# Design review of an antibody Fv against a Clostridium helix-turn-helix protein

Target, a helix-turn-helix protein from Clostridium: MSKIREIRIKSQLDTESACNKLGISKSMLYKIETGYRQPSKTLILKMSQLYQCTIEEIYKILGLVN

Starting Fv, numbered sequentially along each chain: VH: QVQLVQSGAEVKKPGSSVKVSCKASGGSISSNQISWVRQAPGQGLEWMGWIYPNFDLINYAQKFQGRVIITADESSNTAYMELNSLKSEDTAVYYCAKLDYYSSFRFSGGYTYYIRIWGQGTMVTVSS VL: DIVLTQTPLSLPVSLGDQASISCRSSQSLLYNNGNNNLHWYLQKPGQSPKLLIYKASNRDSGVPDRFSGSGSGTDFTLKISRVEAEDLGVYFCSQTGEILRITFGAGTKLELK

The two are predicted to dock like this:
């Protein structure tokens, strides 16, 4: 299970709720969580707030920085 | 631990521009989210935008979109806010401030950003 | 943007009084993890704002326990159990929005009278 999916689950958000709050499709959420697609900068900011994680932590979890 | 020191007061004419600096010490400007907030005399606080240089992230308040430019220079460890096409209602104290979070959570979820460290403020007076 | 409405705008008190300040948000600030993204600041005359309460009810380091924050969702309250001279100034509520867009309440001036 990807680290970003684990964080979503710890935030008590199922797929439908996360998609609705992030404004993305279930397919897009799957691609982001499996690493097939990189989220936009705007989406990273939404994820940071929705999951209550720092921007730096989101970037690290997604593998976009060390 | 980060401290923010701003440039001195300025007097400007309508239609001109101002560029306020915000020098960081005790940490790198690039690894911090630096917000700009202004306060007109006797008025409340008004957020203008922020920059997070390490991630090339910039976000402007809608009211200031198109007039404000927020930048950072890593070599001088300084952030800047430039406000163009000045009007008398732009007379205010301009603050830079660090967005921060507390880190005492037992798991990564649960951080919330808030402003904790403020610069001393820069008075900008716009008069003819 | 999320609008924060503070009441009252001016709050005259005597030292030793209890004070109560309200902040209402146009949208819920409650997240699924139970956090409320609502914060309180005090600005003393001639000074920069200083954080008092973060996440609705948590006192920042060094803030006396006579300050307490409460509320959830859209309605929040800051209370001072016994006002001291050092507590005078303007109190602001603030929120950090969906993409870290920040808004402030108009402020409540706590003053002697």
């Amino acid at each position: 299970m990807s680290k970003i999916r684990e964080i979503r689950i710890k935030s008590q958000l199922d797929t439908e709720s996360a998609c609705n709050k992030l404004g993305i499709s279930k397919s897009m959420l799957y691609k982001i969580e499996t690493g097939y697609r990189q989220p936009s900068k705007t989406l990273i900011l939404k994820m940071s707030q929705l999951y209550q994680c720092t921007i730096e932590e989101i970037y690290k979890i997604l593998g976009l920085v060390n | 631990q980060v401290q923010l020191v701003q440039s001195g007061a300025e007097v400007k004419k309508p239609g001109s521009s101002v560029k306020v600096s915000c020098k960081a010490s005790g940490g790198s400007i690039s690894s911090n989210q630096i917000s700009w907030v202004r306060q007109a005399p006797g008025q409340g606080l008004e957020w203008m935008g922020w920059i997070y240089p390490n991630f090339d992230l910039i976000n402007y308040a809608q009211k200031f979109q198109g007039r404000v430019i927020i930048t950072a220079d890593e070599s001088s460890n300084t952030a800047y806010m430039e406000l163009n096409s000045l009007k008398s209602e732009d007379t205010a104290v301009y603050y830079c401030a660090k967005l921060d979070y507390y880190s005492s959570f037992r798991f990564s979820g649960g951080y919330t950003y808030y402003i904790r460290i403020w610069g001393q403020g820069t008075m900008v007076t716009v008069s003819s | 943007d999320i609008v924060l409405t503070q009441t009252p705008l001016s709050l005259p008190v005597s030292l030793g009084d209890q004070a109560s300040i309200s902040c209402r948000s146009s949208q819920s600030l409650l997240y699924n993890n139970g956090n409320n993204n609502l914060h309180w600041y005090l600005q003393k005359p001639g000074q920069s704002p200083k954080l008092l309460i973060y996440k609705a009810s948590n006192r920042d380091s060094g803030v006396p326990d006579r300050f307490s924050g409460s509320g959830s969702g859209t309605d929040f309250t800051l209370k001072i159990s016994r006002v001291e001279a050092e507590d005078l100034g303007v109190y602001f509520c603030s929120q950090t929005g969906e993409i870290l867009r920040i808004t402030f309440g108009a402020g409540t001036k706590l003053e002697l009278k």

All structures and binding outcomes here were computed predictions, and none was measured in an experiment.

## The CDR3 loops and target K46 to I55

Trial 1 combined VH G110A with VL E98I, and the variant looked like a far worse binder than the starting design in the prediction. VH G110 had shared a backbone-to-backbone hydrogen bond with target Q52, while VL E98 had formed a salt bridge with target K46. Isoleucine could not supply that charge, and alanine may have restricted the VH loop. The variant could not be placed reliably on the target, however, so neither explanation could be checked.

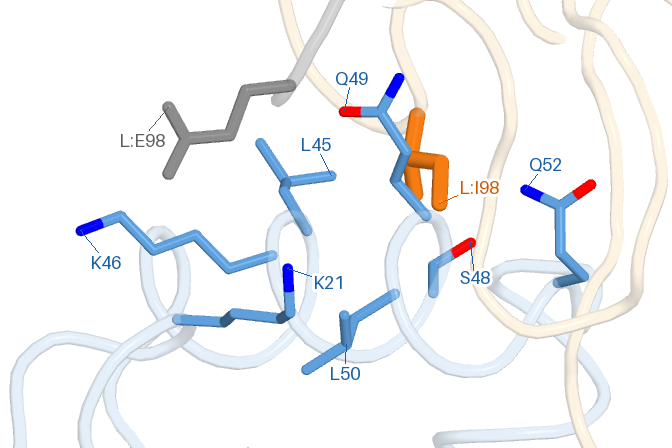
VL E98I is shown near target K46, Q49 and Q52, with the variant laid onto the earlier design's pose, the old side chain gray, the new one orange and target residues blue. Here and below, any dashes link polar atoms that lie close in one sampled model; the description keeps to bonds found in a majority of the models.

Trial 2 paired VH Y101W with VH Y113R, and its predicted binding underperformed the current lead, still the starting design. Tryptophan kept the contact that VH Y101 had made with target T54. VH Y113 had rested against target T54 and I55 and hydrogen-bonded to the latter's backbone, whereas arginine bonded to target S48 instead. Backbone hydrogen bonds from VH G110 to target Q52 and from VL G97 to target Q49 also disappeared, suggesting a wider disturbance that could not be assigned to either substitution.

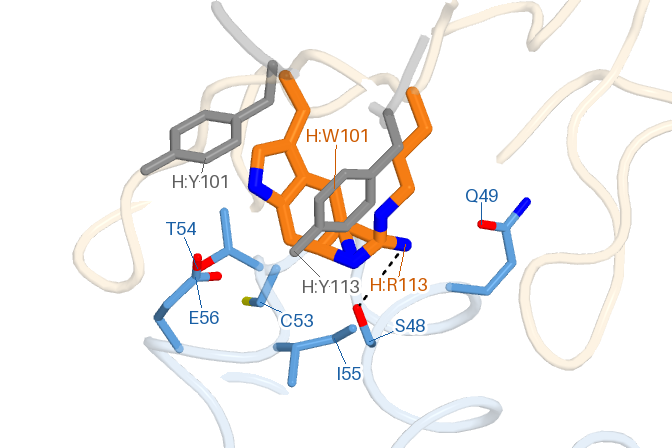
VH Y113R and VH Y101W are shown with target S48, T54 and I55.

Trial 3 made VH Y113Q alone, and the complex was predicted to hold together about as tightly as that of the current lead. Glutamine made no lasting target contact, and the hydrogen bonds from VH G110 and VL N35 to target Q52 were lost, although VH Y111 settled against that residue. The tyrosine's contacts were apparently dispensable here, so their loss alone seemed unlikely to explain trial 2. The substitution was not kept.

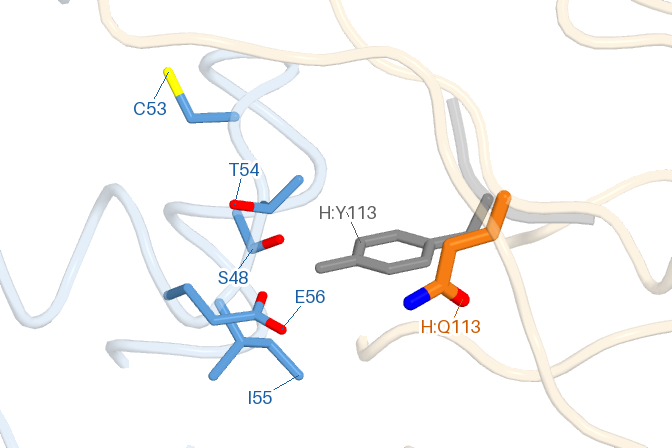
VH Y113Q is shown beside target C53, T54 and I55.

## CDR-H1, CDR-H2 and the surface around target I55

For trial 4, with VH F55Y and VL I99N, predicted binding deteriorated. VH F55 had lain against target I55, E56 and Y59, and VL I99 against target L45. Both substitutions added polarity at largely hydrophobic contacts, which may have made burial less favorable. No dependable arrangement of the complex emerged to show what the new side chains did.

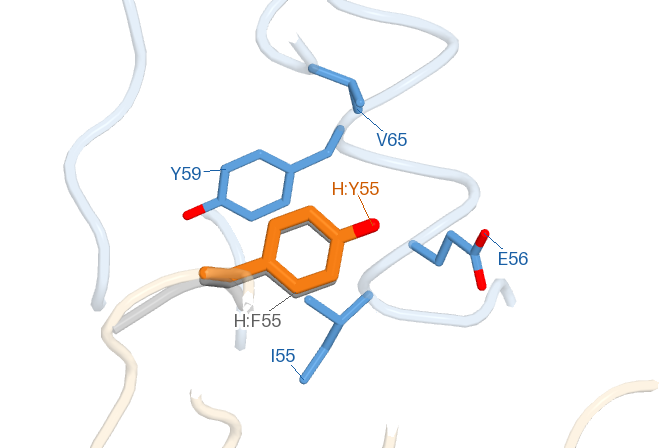
VH F55Y is shown with target I55, E56, Y59 and V65.

With VH L57P and VL N32T in trial 5, modelled binding suffered severely. VH L57 had touched target K41 and I55, and VL N32 had touched target L13. Proline restricts the backbone and lacks an amide hydrogen, so it may have distorted CDR-H2. The variant's position on the target was uncertain, and a cost from the threonine could not be excluded.

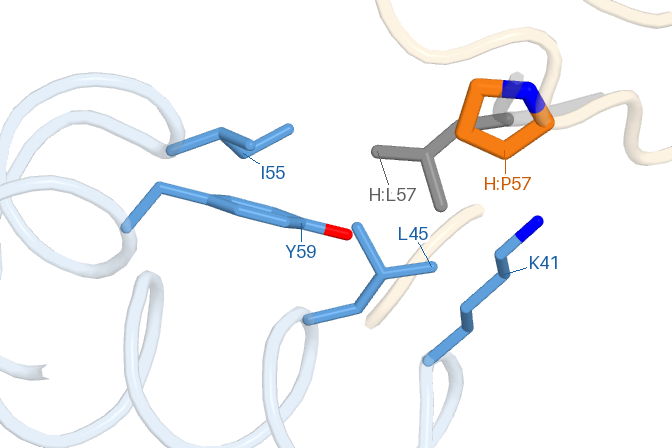
VH L57P is shown near target K41, L45, I55 and Y59, with the variant superimposed on the earlier design's pose.

Trial 6 introduced VH Q33I, which looked like a better binder than the current lead in the prediction. Both glutamine and isoleucine at this CDR-H1 position only grazed target I55, so the contacts did not explain the gain. A nonpolar side chain may have suited the edge of this hydrophobic patch, or supported the neighboring loops. The variant became the current lead.

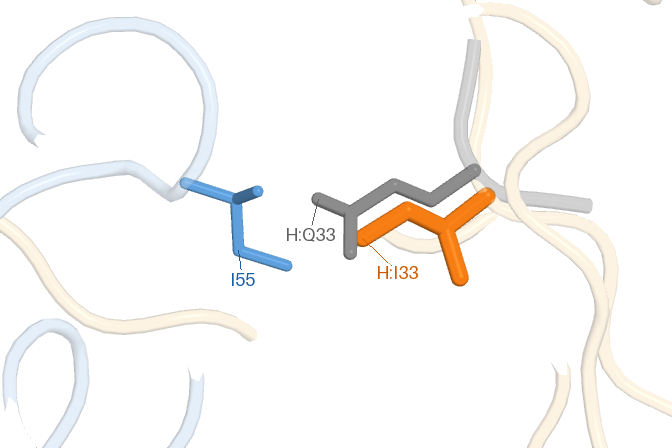
VH Q33I is shown next to target I55.

Trial 7 combined VH I33L with VH F55Y, and its computed binding paralleled the current lead. Leucine, like isoleucine, only brushed target I55. The ring at VH position 55 stayed against target E56 and Y59 while exchanging a contact with target V65 for one with target I55. This apparent tolerance of tyrosine cast suspicion on VL I99N in trial 4, though the backgrounds differed. Neither substitution was carried forward.

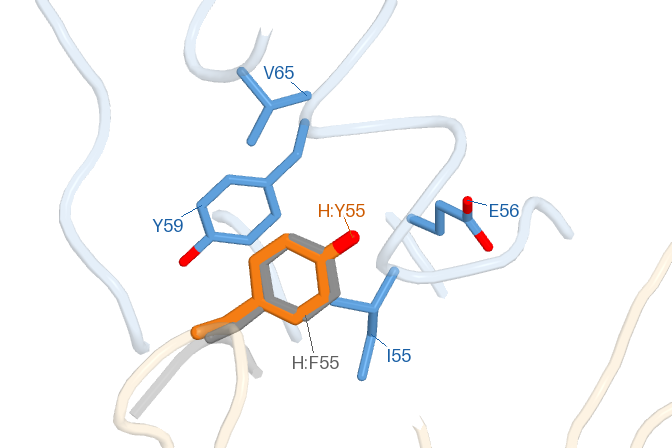
VH F55Y is shown among target I55, E56, Y59 and V65.

Trial 8 made VH L57W, and the variant was predicted to bind far less tightly than the current lead. Tryptophan retained the leucine's contacts with target K41 and I55, reached target I44, L45 and Y59, and hydrogen-bonded to the last of these. The richer contacts did not account for the loss. One possibility was that fitting so large a ring strained the loop or the surrounding interface.

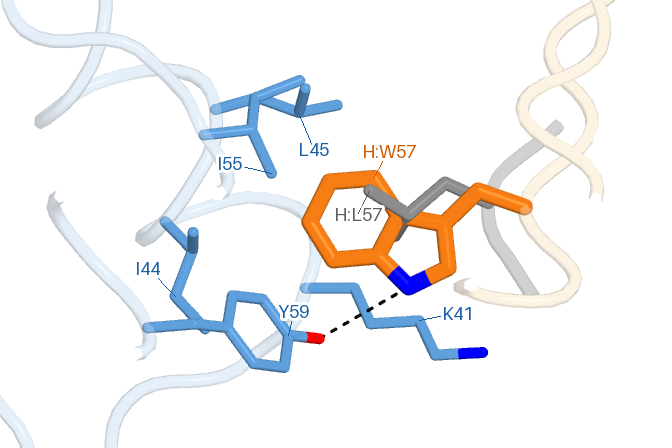
VH L57W is shown with target K41, I44, L45, I55 and Y59.

For trial 9, VH N54R, predicted binding improved. The CDR-H2 asparagine had made no persistent contact, whereas arginine lay along target E56 and formed a salt bridge with it. Neighboring VH F55 also regained contact with target I55. A long, positive side chain probably helped by reaching an acidic group that asparagine could not, and VH R54 joined VH I33 in the current lead.

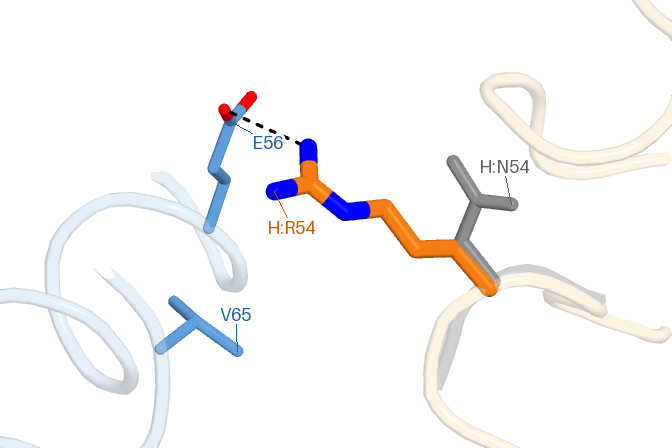
VH N54R is shown with target E56 and V65.

## Contacts along target L45 to Y59

With VH F55S and VL G97T in trial 10, computed binding suffered heavily. VH F55 had covered target I55, E56, Y59 and V65, a surface that serine was too small and polar to cover in the same way. VL G97 had made only glancing contact with target Q49, but a branched residue there may have altered CDR-L3. Without a trustworthy model of the complex, either substitution could have been responsible.

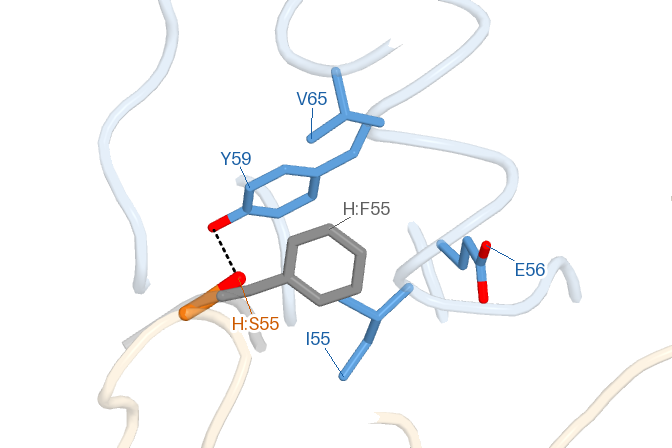
VH F55S is shown alongside target I55, E56, Y59 and V65.

Trial 11 paired VH Y52S with VH Y101L, and the modelled variant looked like a far worse binder than the current lead. VH Y52 in CDR-H2 had leaned on target I55, and VH Y101 in CDR-H3 on target T54. Removing both rings plausibly took away support for these adjacent target residues, although the variant's placement was too uncertain to reveal new contacts.

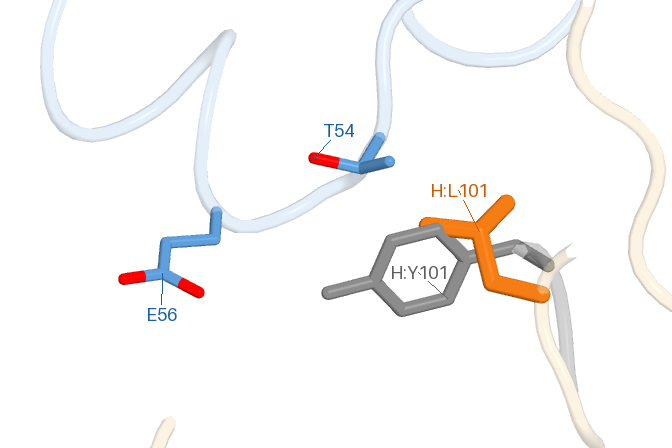
VH Y101L is shown with target T54 and E56.

Trial 12 combined VH R54L with VL I99D, and its predicted binding underperformed the current lead by a wide margin. Leucine gave up the salt bridge to target E56 and found no stable contact in its place. VL I99 had nestled against target L45 and K46, whereas aspartate only skimmed them and target T42. VL Y31 also lost contact with target L50, and VL N35 its hydrogen bond to target Q52. Losing the charge pair and putting a charge beside a hydrophobic residue may both have contributed.

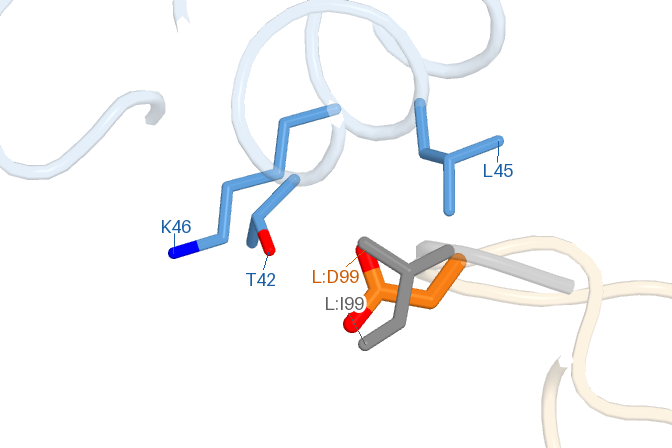
VL I99D is shown near target T42, L45 and K46.

Trial 13 made VH Y101L alone, and the complex was predicted to hold together less tightly than that of the current lead. Leucine still touched target T54, but VH Y113 no longer did. VH T112 lost its hydrogen bond to target Q52, and VL Y31 its contact with target L50. The tyrosine therefore seemed to help position other interface residues. The decline was smaller than in trial 11, implying that VH Y52S had carried a cost of its own there.

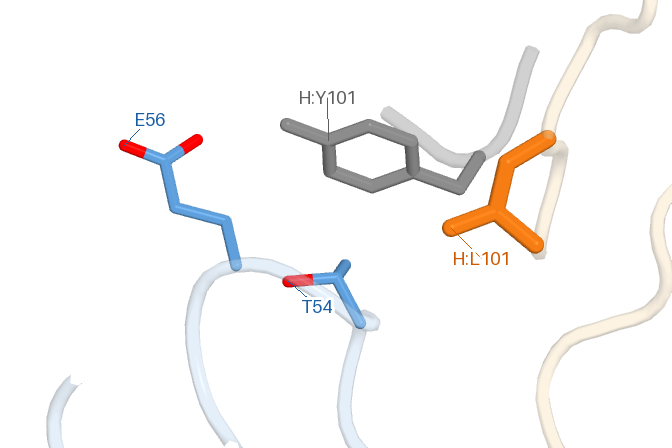
VH Y101L is shown beside target T54 and E56.

## The loops around target Q52, K41 and I55

For trial 14, with VL N32F and VL R101Q, predicted binding improved. In CDR-L1, VL N32 had only lightly touched target S11, Q12 and L13, whereas phenylalanine sat firmly against target S11, Y51 and Q52. VL Y31 lost its contact with target L50, and VL position 101 made no steady contact before or after. The ring's added packing offered the more visible explanation, but an indirect benefit from glutamine remained possible. Both substitutions entered the current lead.

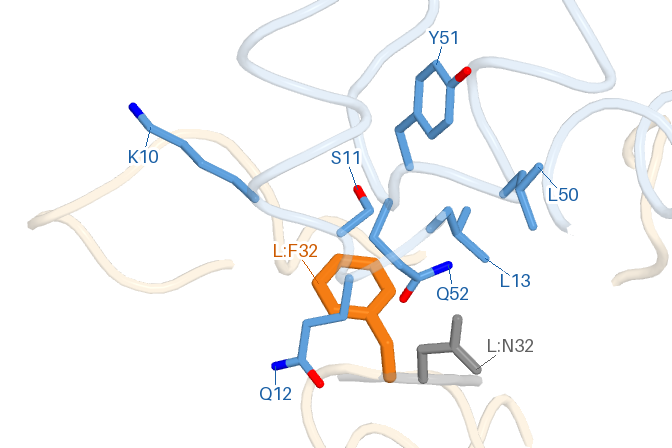
VL N32F is shown with target S11, L13, Y51 and Q52.

With VH D56P and VH G110N in trial 15, modelled binding was essentially unaffected. Proline lost the aspartate's salt bridge to target K41 but preserved the backbone hydrogen bond. Asparagine likewise preserved the backbone bond to target Q52, and VH G109 gained one to the same residue. These positions may have worked mainly through their backbones, or a loss and a gain may have canceled. The pair was not kept.

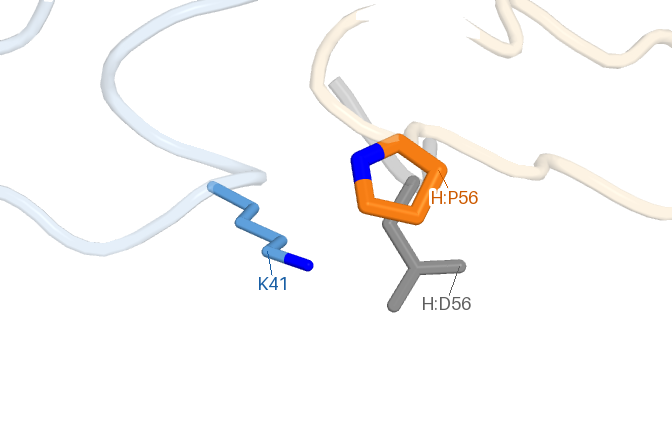
VH D56P is shown next to target K41.

Trial 16 combined VH L57I with VH Y111K, and the variant looked like a better binder than the current lead in the prediction. Isoleucine stayed against target K41 and touched target L45 in place of target I55. Lysine kept the tyrosine's backbone bond to target Q52 and its contact with target T54, gave up target C53, and formed a salt bridge with target E57. That charge pairing echoed trial 9, although its effect was not separated from the repacking at VH position 57. Both substitutions were carried forward.

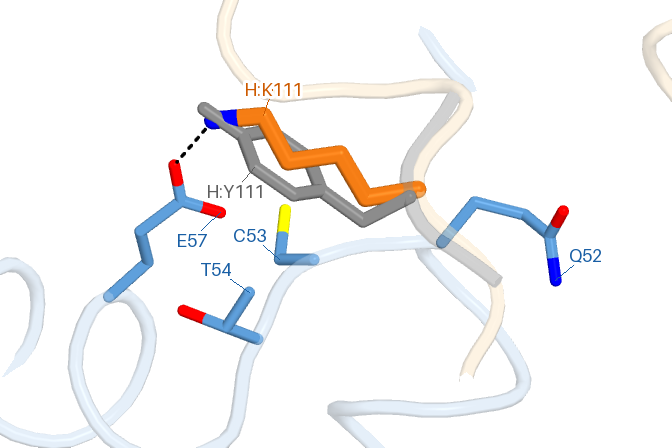
VH Y111K is shown with target Q52, C53, T54 and E57.

Trial 17 paired VH Y52W with VL G97A, and its computed binding fell far short of the current lead. VH Y52 had rested on target I55, and the backbone of VL G97 had hydrogen-bonded to target Q49. Both substitutions added bulk, possibly where there was little room, and alanine may have disfavored a backbone shape available to glycine. The complex was too uncertain to distinguish these possibilities.

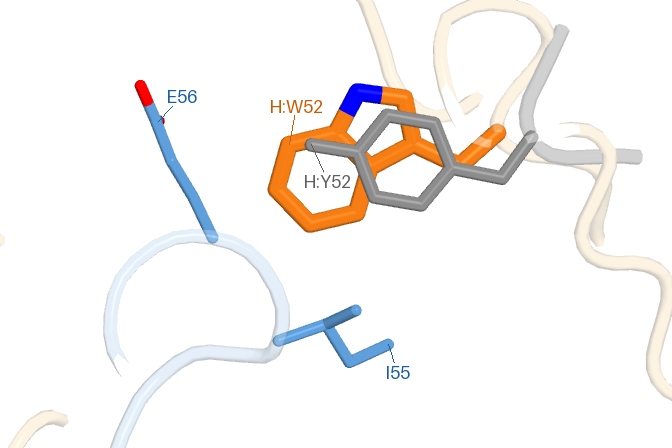
VH Y52W is shown with target I55 and E56.

## The whole interface

The best design came from trial 16 and was predicted to bind far better than the starting Fv. It carried VH Q33I, VH N54R, VH L57I, VH Y111K, VL N32F and VL R101Q.

Final sequence: VH: QVQLVQSGAEVKKPGSSVKVSCKASGGSISSNIISWVRQAPGQGLEWMGWIYPRFDIINYAQKFQGRVIITADESSNTAYMELNSLKSEDTAVYYCAKLDYYSSFRFSGGKTYYIRIWGQGTMVTVSS VL: DIVLTQTPLSLPVSLGDQASISCRSSQSLLYFNGNNNLHWYLQKPGQSPKLLIYKASNRDSGVPDRFSGSGSGTDFTLKISRVEAEDLGVYFCSQTGEILQITFGAGTKLELK

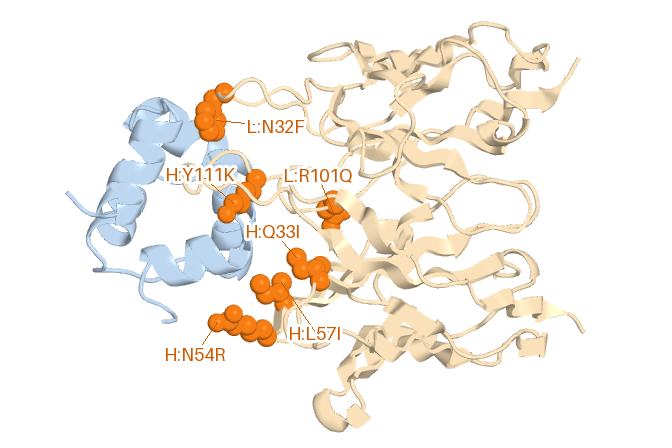
The whole final complex is shown with the target pale blue, the binder pale orange and the side chains that differ from the start as orange spheres.

The predictions favored a hydrophobic center with positive charges beside it. Aromatic VH W50, VH Y52, VH F55 and VH Y101 covered target L45, T54, I55 and Y59, while medium-sized aliphatic side chains suited VH positions 33 and 57 and VL position 99. Long basic residues at VH positions 54 and 111 paired with target E56 and E57. Target Q52 was held by the backbone at VH positions 110 and 111, a hydrogen bond from VH T112, and the rings of VL Y31 and VL F32. Among the retained substitutions, only VH Q33I and VH N54R were shown to improve predicted binding individually.

The predictions most clearly disfavored tryptophan at VH position 57 and leucine in place of VH Y101. On the weaker evidence of paired substitutions, they also argued against proline at VH position 57, serine at VH position 55, polar or acidic residues at VL position 99, and replacing VH Y52 or VL G97. There appeared to be some latitude at VH positions 56, 110 and 113, though it did not necessarily extend beyond the proline, asparagine and glutamine tolerated there, respectively. Overall, the modelled target favored side chains that matched its shape and charge, and extra contact alone was no assurance of a gain.